# Reading a nanobody interface with Yersinia ArdB

The target is an antirestriction protein of the ArdB family from Yersinia. Its mostly helical site combines a hydrophobic patch with several acidic side chains.

Target sequence: MTNLANNIQTASTVTAIKVPNYQRMDIFPLLFGARHIKGEALIYGHMRKFCTAYNGGHWVIFRLSNGGAYLRPDMETARMGVTSNYFDAEISGDAAGIIVTLYALNVLMWEASGNDNEVLLQRLTNNYDWLKDYASEHSERGFIYRAID

Starting nanobody (VHH): QVQLQESGGGLVQAGGSLRLSCAASGRTLSNYLAGWFRKAPGKEREFVAAISRSGGSTYYADSVKGRFAFSRDNAKNTVYLQMNSLKPEDTAVYYCVASVPMRLRDFDESSVRYWGQGTQVTVSS

Modelled complex:
Amino acid sequence: MTNLANNIQTASTVTAIKVPNYQRMDIFPLLFGARHIKGEALIYGHMRKFCTAYNGGHWVIFRLSNGGAYLRPDMETARMGVTSNYFDAEISGDAAGIIVTLYALNVLMWEASGNDNEVLLQRLTNNYDWLKDYASEHSERGFIYRAID
Amino acid sequence: QVQLQESGGGLVQAGGSLRLSCAASGRTLSNYLAGWFRKAPGKEREFVAAISRSGGSTYYADSVKGRFAFSRDNAKNTVYLQMNSLKPEDTAVYYCVASVPMRLRDFDESSVRYWGQGTQVTVSS
Repeated sequence: MTNLANNIQTASTVTAIKVPNYQRMDIFPLLFGARHIKGEALIYGHMRKFCTAYNGGHWVIFRLSNGGAYLRPDMETARMGVTSNYFDAEISGDAAGIIVTLYALNVLMWEASGNDNEVLLQRLTNNYDWLKDYASEHSERGFIYRAID
Repeated sequence: QVQLQESGGGLVQAGGSLRLSCAASGRTLSNYLAGWFRKAPGKEREFVAAISRSGGSTYYADSVKGRFAFSRDNAKNTVYLQMNSLKPEDTAVYYCVASVPMRLRDFDESSVRYWGQGTQVTVSS
């Protein structure tokens, strides 16, 4: 094969697909394993901590083409403050969802490692890394990375 | 339990090189960020280096940057610290560590989940 056969295929962009609400029970265990009840609560808790205007509401679930997932609040924008990282910015609800999902995953990673739960830790680290890869190509990647800095 | 065992320490003249290894048993090291800390006589334990789970990113203390190189081989469940241009100030017990901080620069003593037993490095003048 000539130069055409030697062309390097571009890496596939990680894409996100909205998950219907009736499939929610399938996604939470995929994302958080047996700790999915706490994982979901950690997402909402971090959103409440980081965004004073957040007052509950519907969250949409997204699956990533690389195997990951995250949740998005039903907000067009959110004023997010992460005091420990000196982060304070107006960002999209999509970026906010990615941020709080990463924080929830990391809390559970600390738990899993502290409990010597290697199977759960593997699941959590995979999901963390998959979501972070998606975030690296996000239009708001600079804000996301500063917030999880 | 992850058990971390360092090797490769010893006595070396200033300007010399040593390569430290740290092998893990019990669990896969690839789920953890890995790091090195050191404790010199009369000093507090200090951070030396950290490496990402894949090995693609590293972070070094200013005192060793450019002289030390951190790498990992997840297939062998092992990490390595290549120490070049060694100085008497590098004399310390070196500890391999593993944890799950969100960032390499967040590796601090209180955030370490697993500590190795340490290996002595002595750099003579």

Numbering runs sequentially along each chain, without an antibody scheme. Every complex here is a computed model, and every binding outcome is a prediction drawn from such models rather than a measurement.

At the start, the binder's CDR3 loop covers the hydrophobic patch: V100 rests on target M109 and W110, while M102 meets target Y103, N106, Y128 and I148. In CDR1, N31 hydrogen-bonds to target Q122 and T125. Binder arginines form salt bridges with target D116, E118, D129 and D149. All edits are to the binder.

## Trial 1: S54R + V100L + Y114S

S54R + V100L + Y114S is predicted to boost binding greatly over the starting design. In CDR2, S54 has no stable contact, whereas R54 lies against target D129 and forms a salt bridge with D133. In CDR3, L100 keeps valine's contacts and adds a backbone hydrogen bond to target W110, while S114 gives up tyrosine's hydrogen bonds to target S113 and D116.

Charge pairing and a better hydrophobic fit plausibly outweigh that loss, though no edit is isolated. All three carry forward into the best design so far.

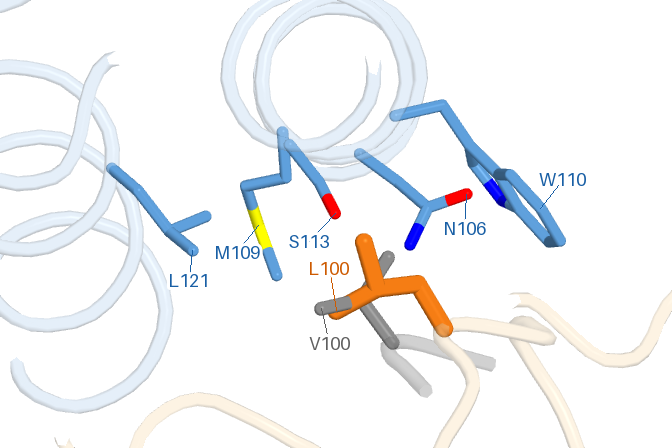
V100L beside target N106, M109 and W110, with the old side chain gray, the new one orange and target residues blue. Each close-up shows one of several predicted models, with close polar atoms joined by dashes; the discussion ignores those that don't recur across predictions.

## Trial 2: N31Y + S111N

The predicted effect of N31Y + S111N is neutral. In CDR1, Y31 keeps the hydrogen bond to target Q122 but trades contact with T125 for E118. In CDR3, N111 settles against target W110, which serine only grazes. Gains and losses may cancel, and neither edit is kept.

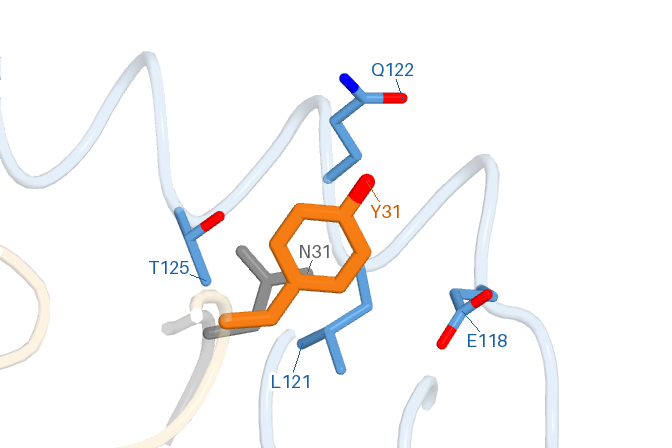
N31Y near target E118, L121, Q122 and T125.

## Trial 3: N31M + M102F + R103H

N31M + M102F + R103H underperforms the best design so far by a wide margin in silico. M31 cannot make asparagine's hydrogen bonds to target Q122 and T125. H103 loses arginine's bond to target N85 and scarcely reaches D149. F102 adds contact with target L102, but binder L100 loses its backbone bond to target N106. Extra hydrophobic contact apparently fails to repay the polar losses.

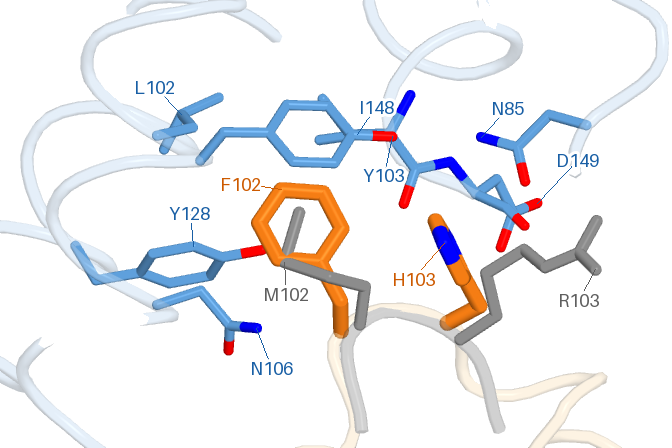
M102F + R103H among target N85, Y103, N106, Y128 and D149.

## Trial 4: N31Q + M102I

N31Q + M102I is predicted to diminish binding sharply. Q31 exchanges its hydrogen bond to target T125 for one to the E118 backbone. I102 loses methionine's hold on target Y103, N106, Y128 and I148. The shorter, branched side chain probably fits this patch poorly, although Q31 may share the cost.

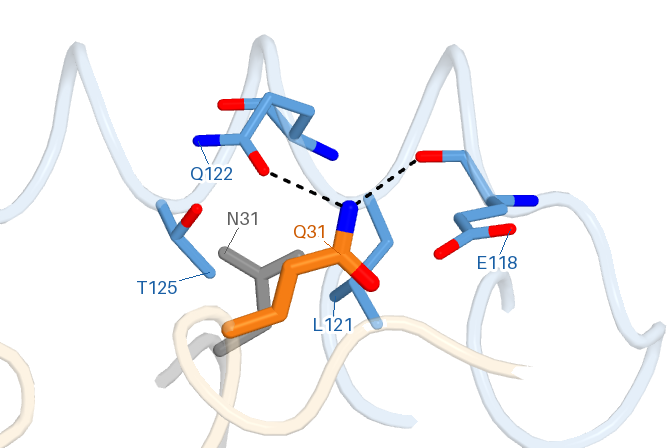
N31Q beside target E118, L121, Q122 and T125.

## Trial 5: N31Y + R53Q

For N31Y + R53Q, the predicted effect is strongly negative. The variant cannot be placed reliably, so its contacts are unknown. Before the edit, R53 in CDR2 touches target T125 and forms a salt bridge with D129, which neutral glutamine cannot do. Since N31Y is tolerated in trial 2, suspicion falls on R53Q.

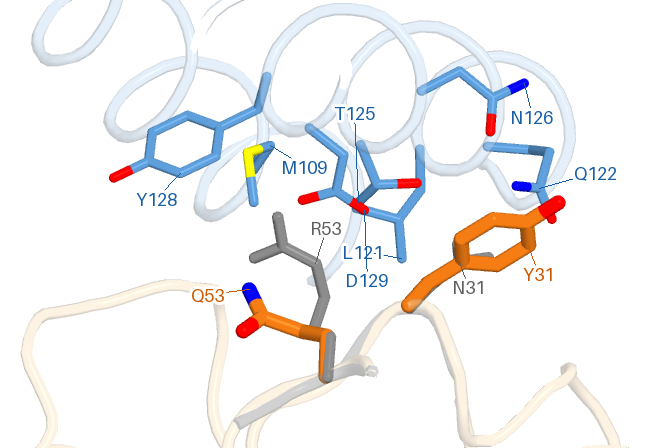
N31Y + R53Q laid onto the earlier pose, near target Q122, T125 and D129.

## Trial 6: R53W + L100M + S111W

In silico, R53W + L100M + S111W underperforms severely. No dependable binding arrangement emerges. W53 removes the charge that pairs with target D129, while flexible M100 and bulky W111 reshape the surface facing target W110. Any of these could contribute.

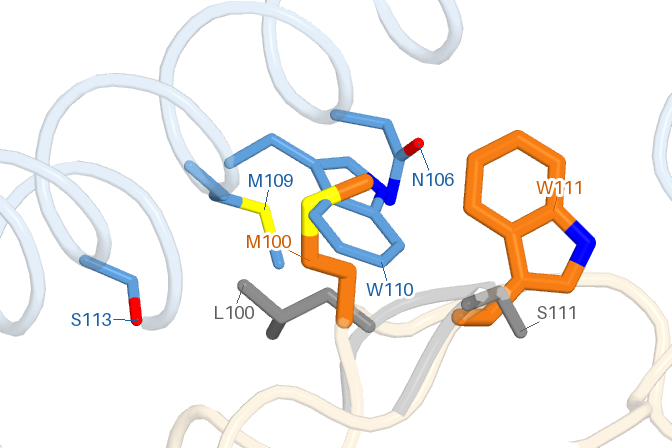
L100M + S111W superimposed on the earlier pose, beside target M109 and W110.

## Trial 7: G26T + R54K + L100F

G26T + R54K + L100F is predicted to diminish binding greatly. Binder position 26 in CDR1 makes no lasting contact either way, and K54 preserves the salt bridge to target D133. F100 reaches target S113 and L121 but loses the backbone bond to W110. The ring may suit this spot less well than leucine, though the contacts hardly explain so large a drop.

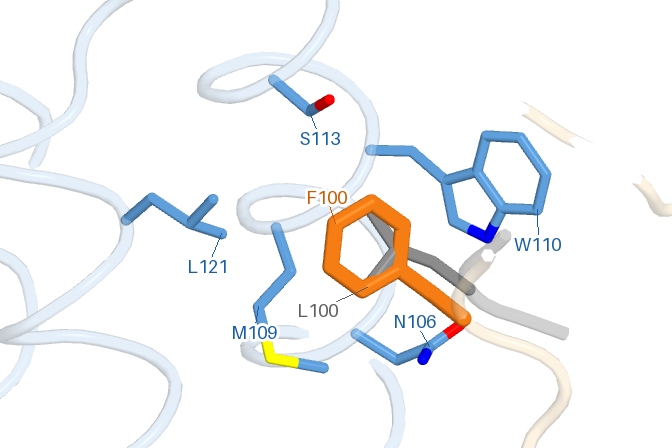
L100F among target N106, M109, W110, S113 and L121.

## Trial 8: Y32V + R54P

The predicted effect of Y32V + R54P is heavily negative, and the variant's placement is uncertain. In CDR1, Y32 hydrogen-bonds to target S113 and leans on L121; valine lacks both its hydroxyl and its reach. P54 cannot form the salt bridge to target D133 and may also distort CDR2.

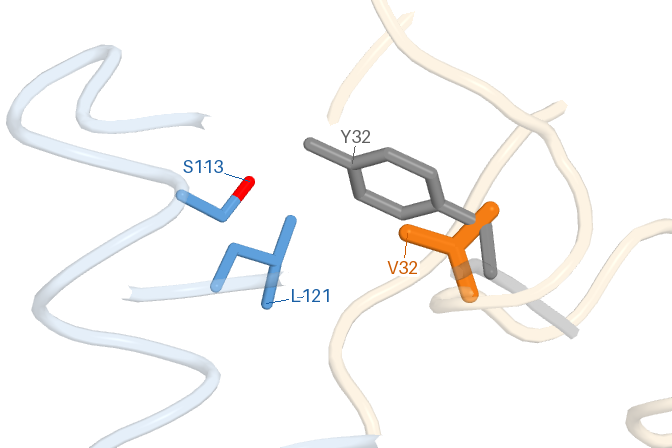
Y32V laid onto the earlier pose, beside target S113 and L121.

## Trial 9: N31Q + Y32N

N31Q + Y32N substantially underperforms in silico, leaving no trustworthy contacts to read. Lengthening one amide and replacing the neighboring ring plausibly upsets the fit of CDR1 against target S113, L121, Q122 and T125.

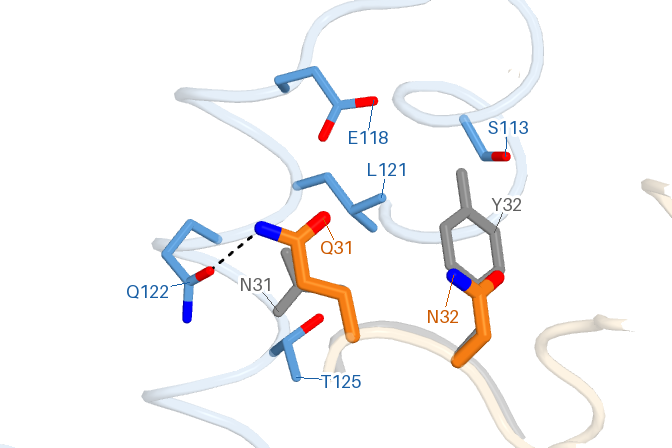
N31Q + Y32N with target S113, L121, Q122 and T125.

## Trial 10: Y32F + L100Y

Together, Y32F + L100Y are predicted to diminish binding steeply. The modeled complex is too uncertain to show why. F32 lacks the hydroxyl for bonding to target S113, and Y100 puts a large ring where leucine meets target M109 and W110; either could matter.

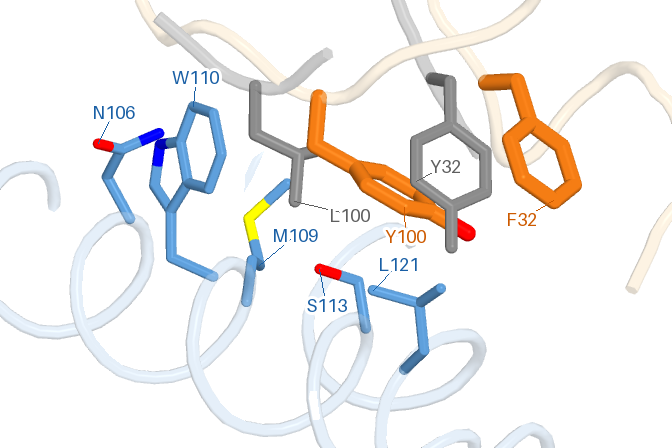
Y32F + L100Y near target M109, W110, S113 and L121.

## Trial 11: G26K + L100D

G26K + L100D has a strongly negative predicted effect. K26, like glycine, finds no stable partner. D100 hydrogen-bonds to target W110 and S113 but loses leucine's backbone bonds and its contact with target M109. Binder M102 also loses touch with target Y103. New polar contacts appear elsewhere, yet a charge against the hydrophobic patch probably costs more than they return.

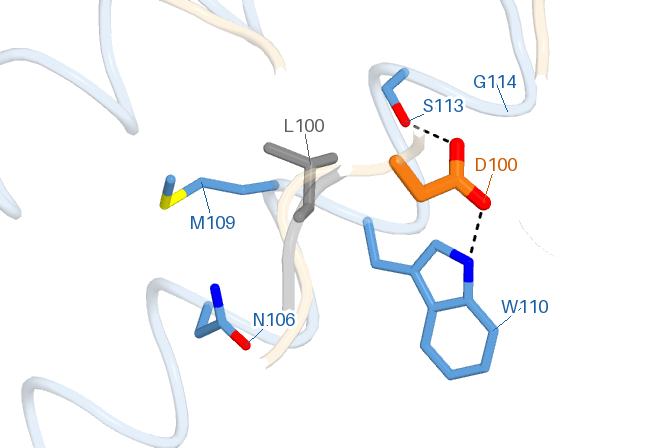
L100D beside target N106, M109, W110 and S113.

## Trial 12: L33A + R54L + L100P

L33A + R54L + L100P underperforms badly in silico, with no reliable placement. L54 cannot pair with the charge of target D133, and P100 has no backbone NH to donate a hydrogen bond. Binder L33 has no stable target contact, so any effect of trimming it is likely indirect.

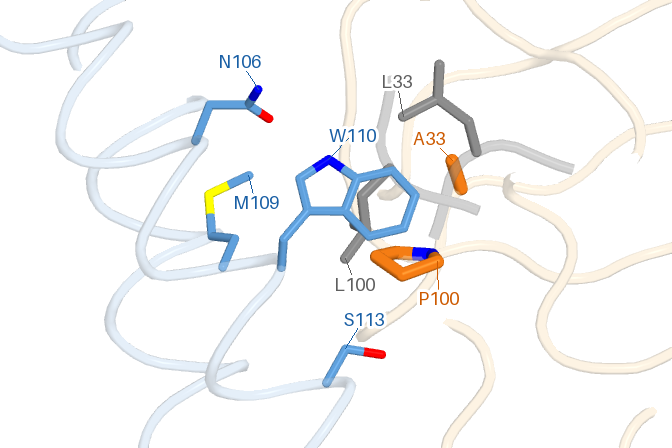
L33A + L100P with target N106, M109, W110 and S113.

## Trial 13: T28K + Y32D + S111F

T28K + Y32D + S111F is predicted to diminish binding greatly. The new contacts cannot be assigned. K28 replaces a CDR1 threonine that hydrogen-bonds to target E118, and F111 adds bulk near target W110. D32 swaps a ring resting on target L121 for a negative charge, plausibly unwelcome at this acidic site.

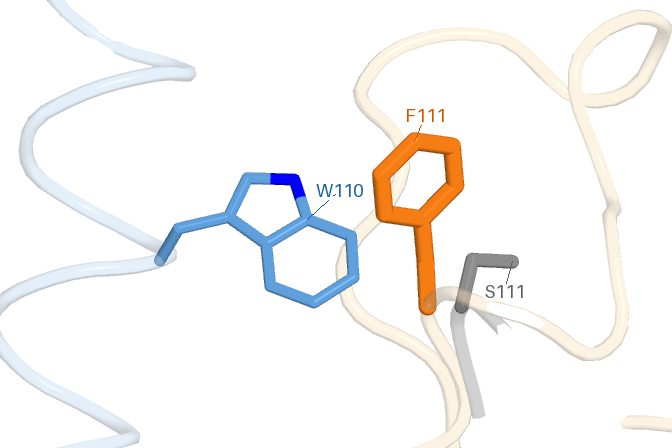
S111F superimposed on the earlier pose, next to target W110.

## Trial 14: P101V + R113I

P101V + R113I outperforms the best design so far in silico. In CDR3, V101 only brushes target W110, much as proline does. I113 loses arginine's hydrogen bond to the target W110 backbone but still rests against that residue. A nonpolar neighbor may suit the tryptophan better, or removing proline may relax the loop; the contacts do not settle it. Both edits carry forward.

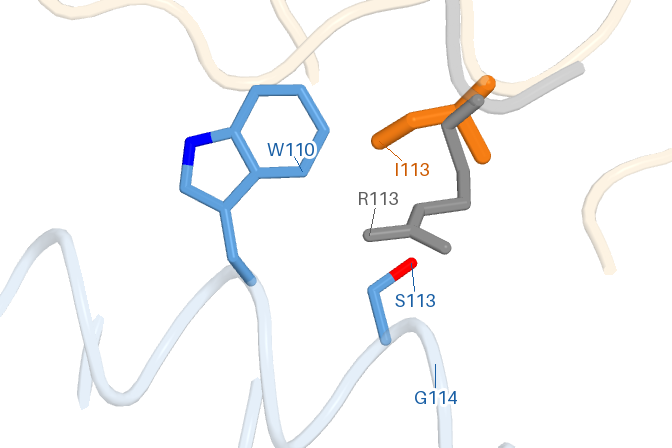
R113I beside target W110, S113 and G114.

## Trial 15: T28I + N31Y + S99R

Against the updated design, the predicted effect of T28I + N31Y + S99R is strongly negative. No credible arrangement is found. Beforehand, binder T28 only skims target E118 and Q122, and S99 in CDR3 skims target W110. Given the earlier tolerance of N31Y, nonpolar I28 or bulky, charged R99 seems the likelier cause.

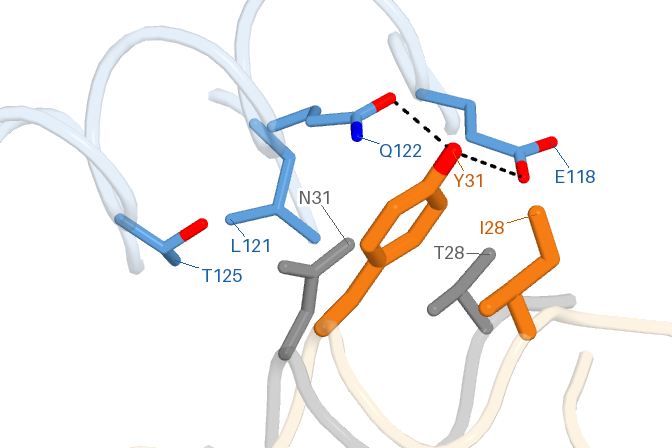
T28I + N31Y near target E118, L121, Q122 and T125.

## Trial 16: L100F + M102F

L100F + M102F underperforms by a wide margin in silico. F100 retains leucine's contacts and adds target S113 and L121, while F102 keeps all of methionine's partners. These contacts do not explain the loss. Rigid rings may simply fit less comfortably than aliphatic chains.

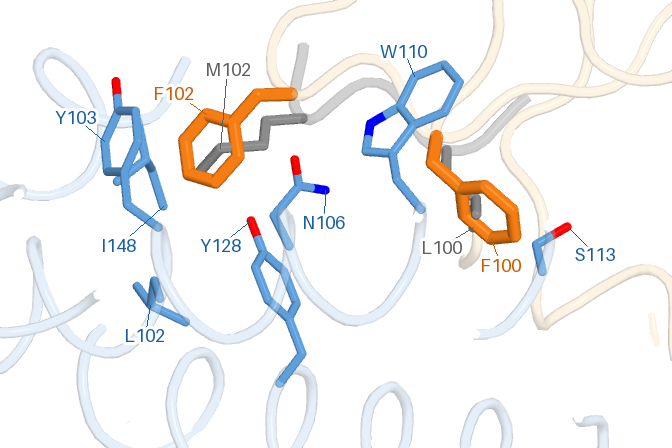
L100F + M102F among target Y103, N106, W110, Y128 and I148.

## Trial 17: R54S + L100V + S114Y

R54S + L100V + S114Y is predicted to diminish binding sharply. This reverses trial 1: S54 loses target D129 and D133, and V100 loses the backbone bond to target W110. Y114 regains its bond to the target S113 backbone, apparently too little compensation. The result supports the earlier trio as a group without separating its members.

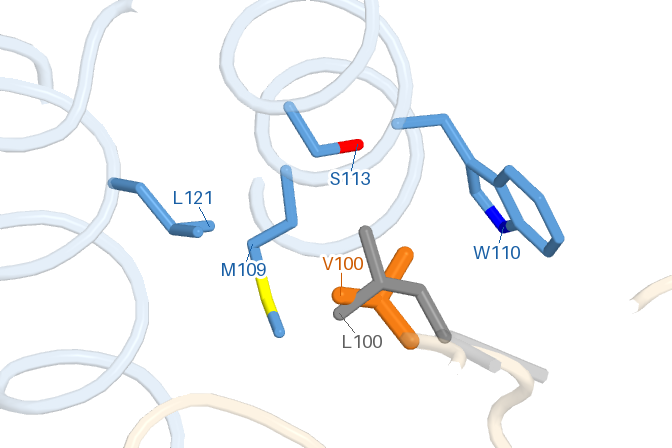
L100V beside target M109, W110, S113 and L121.

## Trial 18: S99G + L100Y

For S99G + L100Y, the predicted effect is large and negative. G99 gives up a faint contact with target W110. Y100 still lies on target M109 and W110 and hydrogen-bonds to N106, but leucine's backbone bonds disappear. Binder M102 also loses target Y128 and I148, suggesting that the disturbance spreads along CDR3. Neither edit is kept.

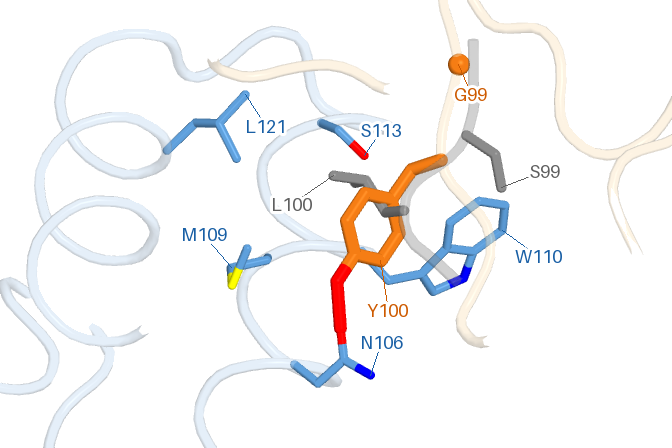
S99G + L100Y with target N106, M109 and W110.

## What this target wants from a binder

The best design overall comes from trial 14. It carries S54R + V100L + P101V + R113I + Y114S and far outperforms the start in silico, with a confidently modeled interface.

Final sequence: QVQLQESGGGLVQAGGSLRLSCAASGRTLSNYLAGWFRKAPGKEREFVAAISRRGGSTYYADSVKGRFAFSRDNAKNTVYLQMNSLKPEDTAVYYCVASLVMRLRDFDESSVISWGQGTQVTVSS

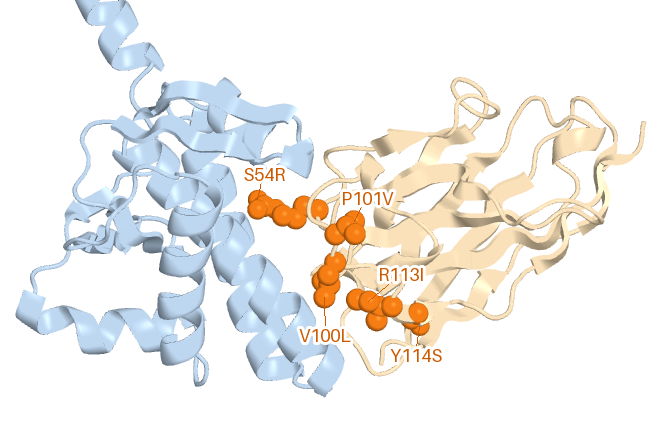
The final complex, with the target pale blue, the binder pale orange and side chains that differ from the start as orange spheres.

The predictions favor aliphatic CDR3 side chains on the hydrophobic patch: L100 on target M109 and W110, with backbone bonds to N106 and W110; M102 reaching target Y103, Y128 and I148; and I113 against target W110.

Around that core, they favor positive charge, with binder R27 facing target D116 and E118, R53 facing D129, R54 facing D133, and R103 and R105 near D149. In CDR1, they favor Y32 on target L121 and a hydrogen-bonding residue at 31 for target Q122, with asparagine also reaching T125.

The predictions argue against aromatic residues, aspartate or proline at binder position 100, phenylalanine or isoleucine at 102, replacing Y32, and neutralizing CDR2. Because every trial combines edits, these preferences remain inferences about individual positions.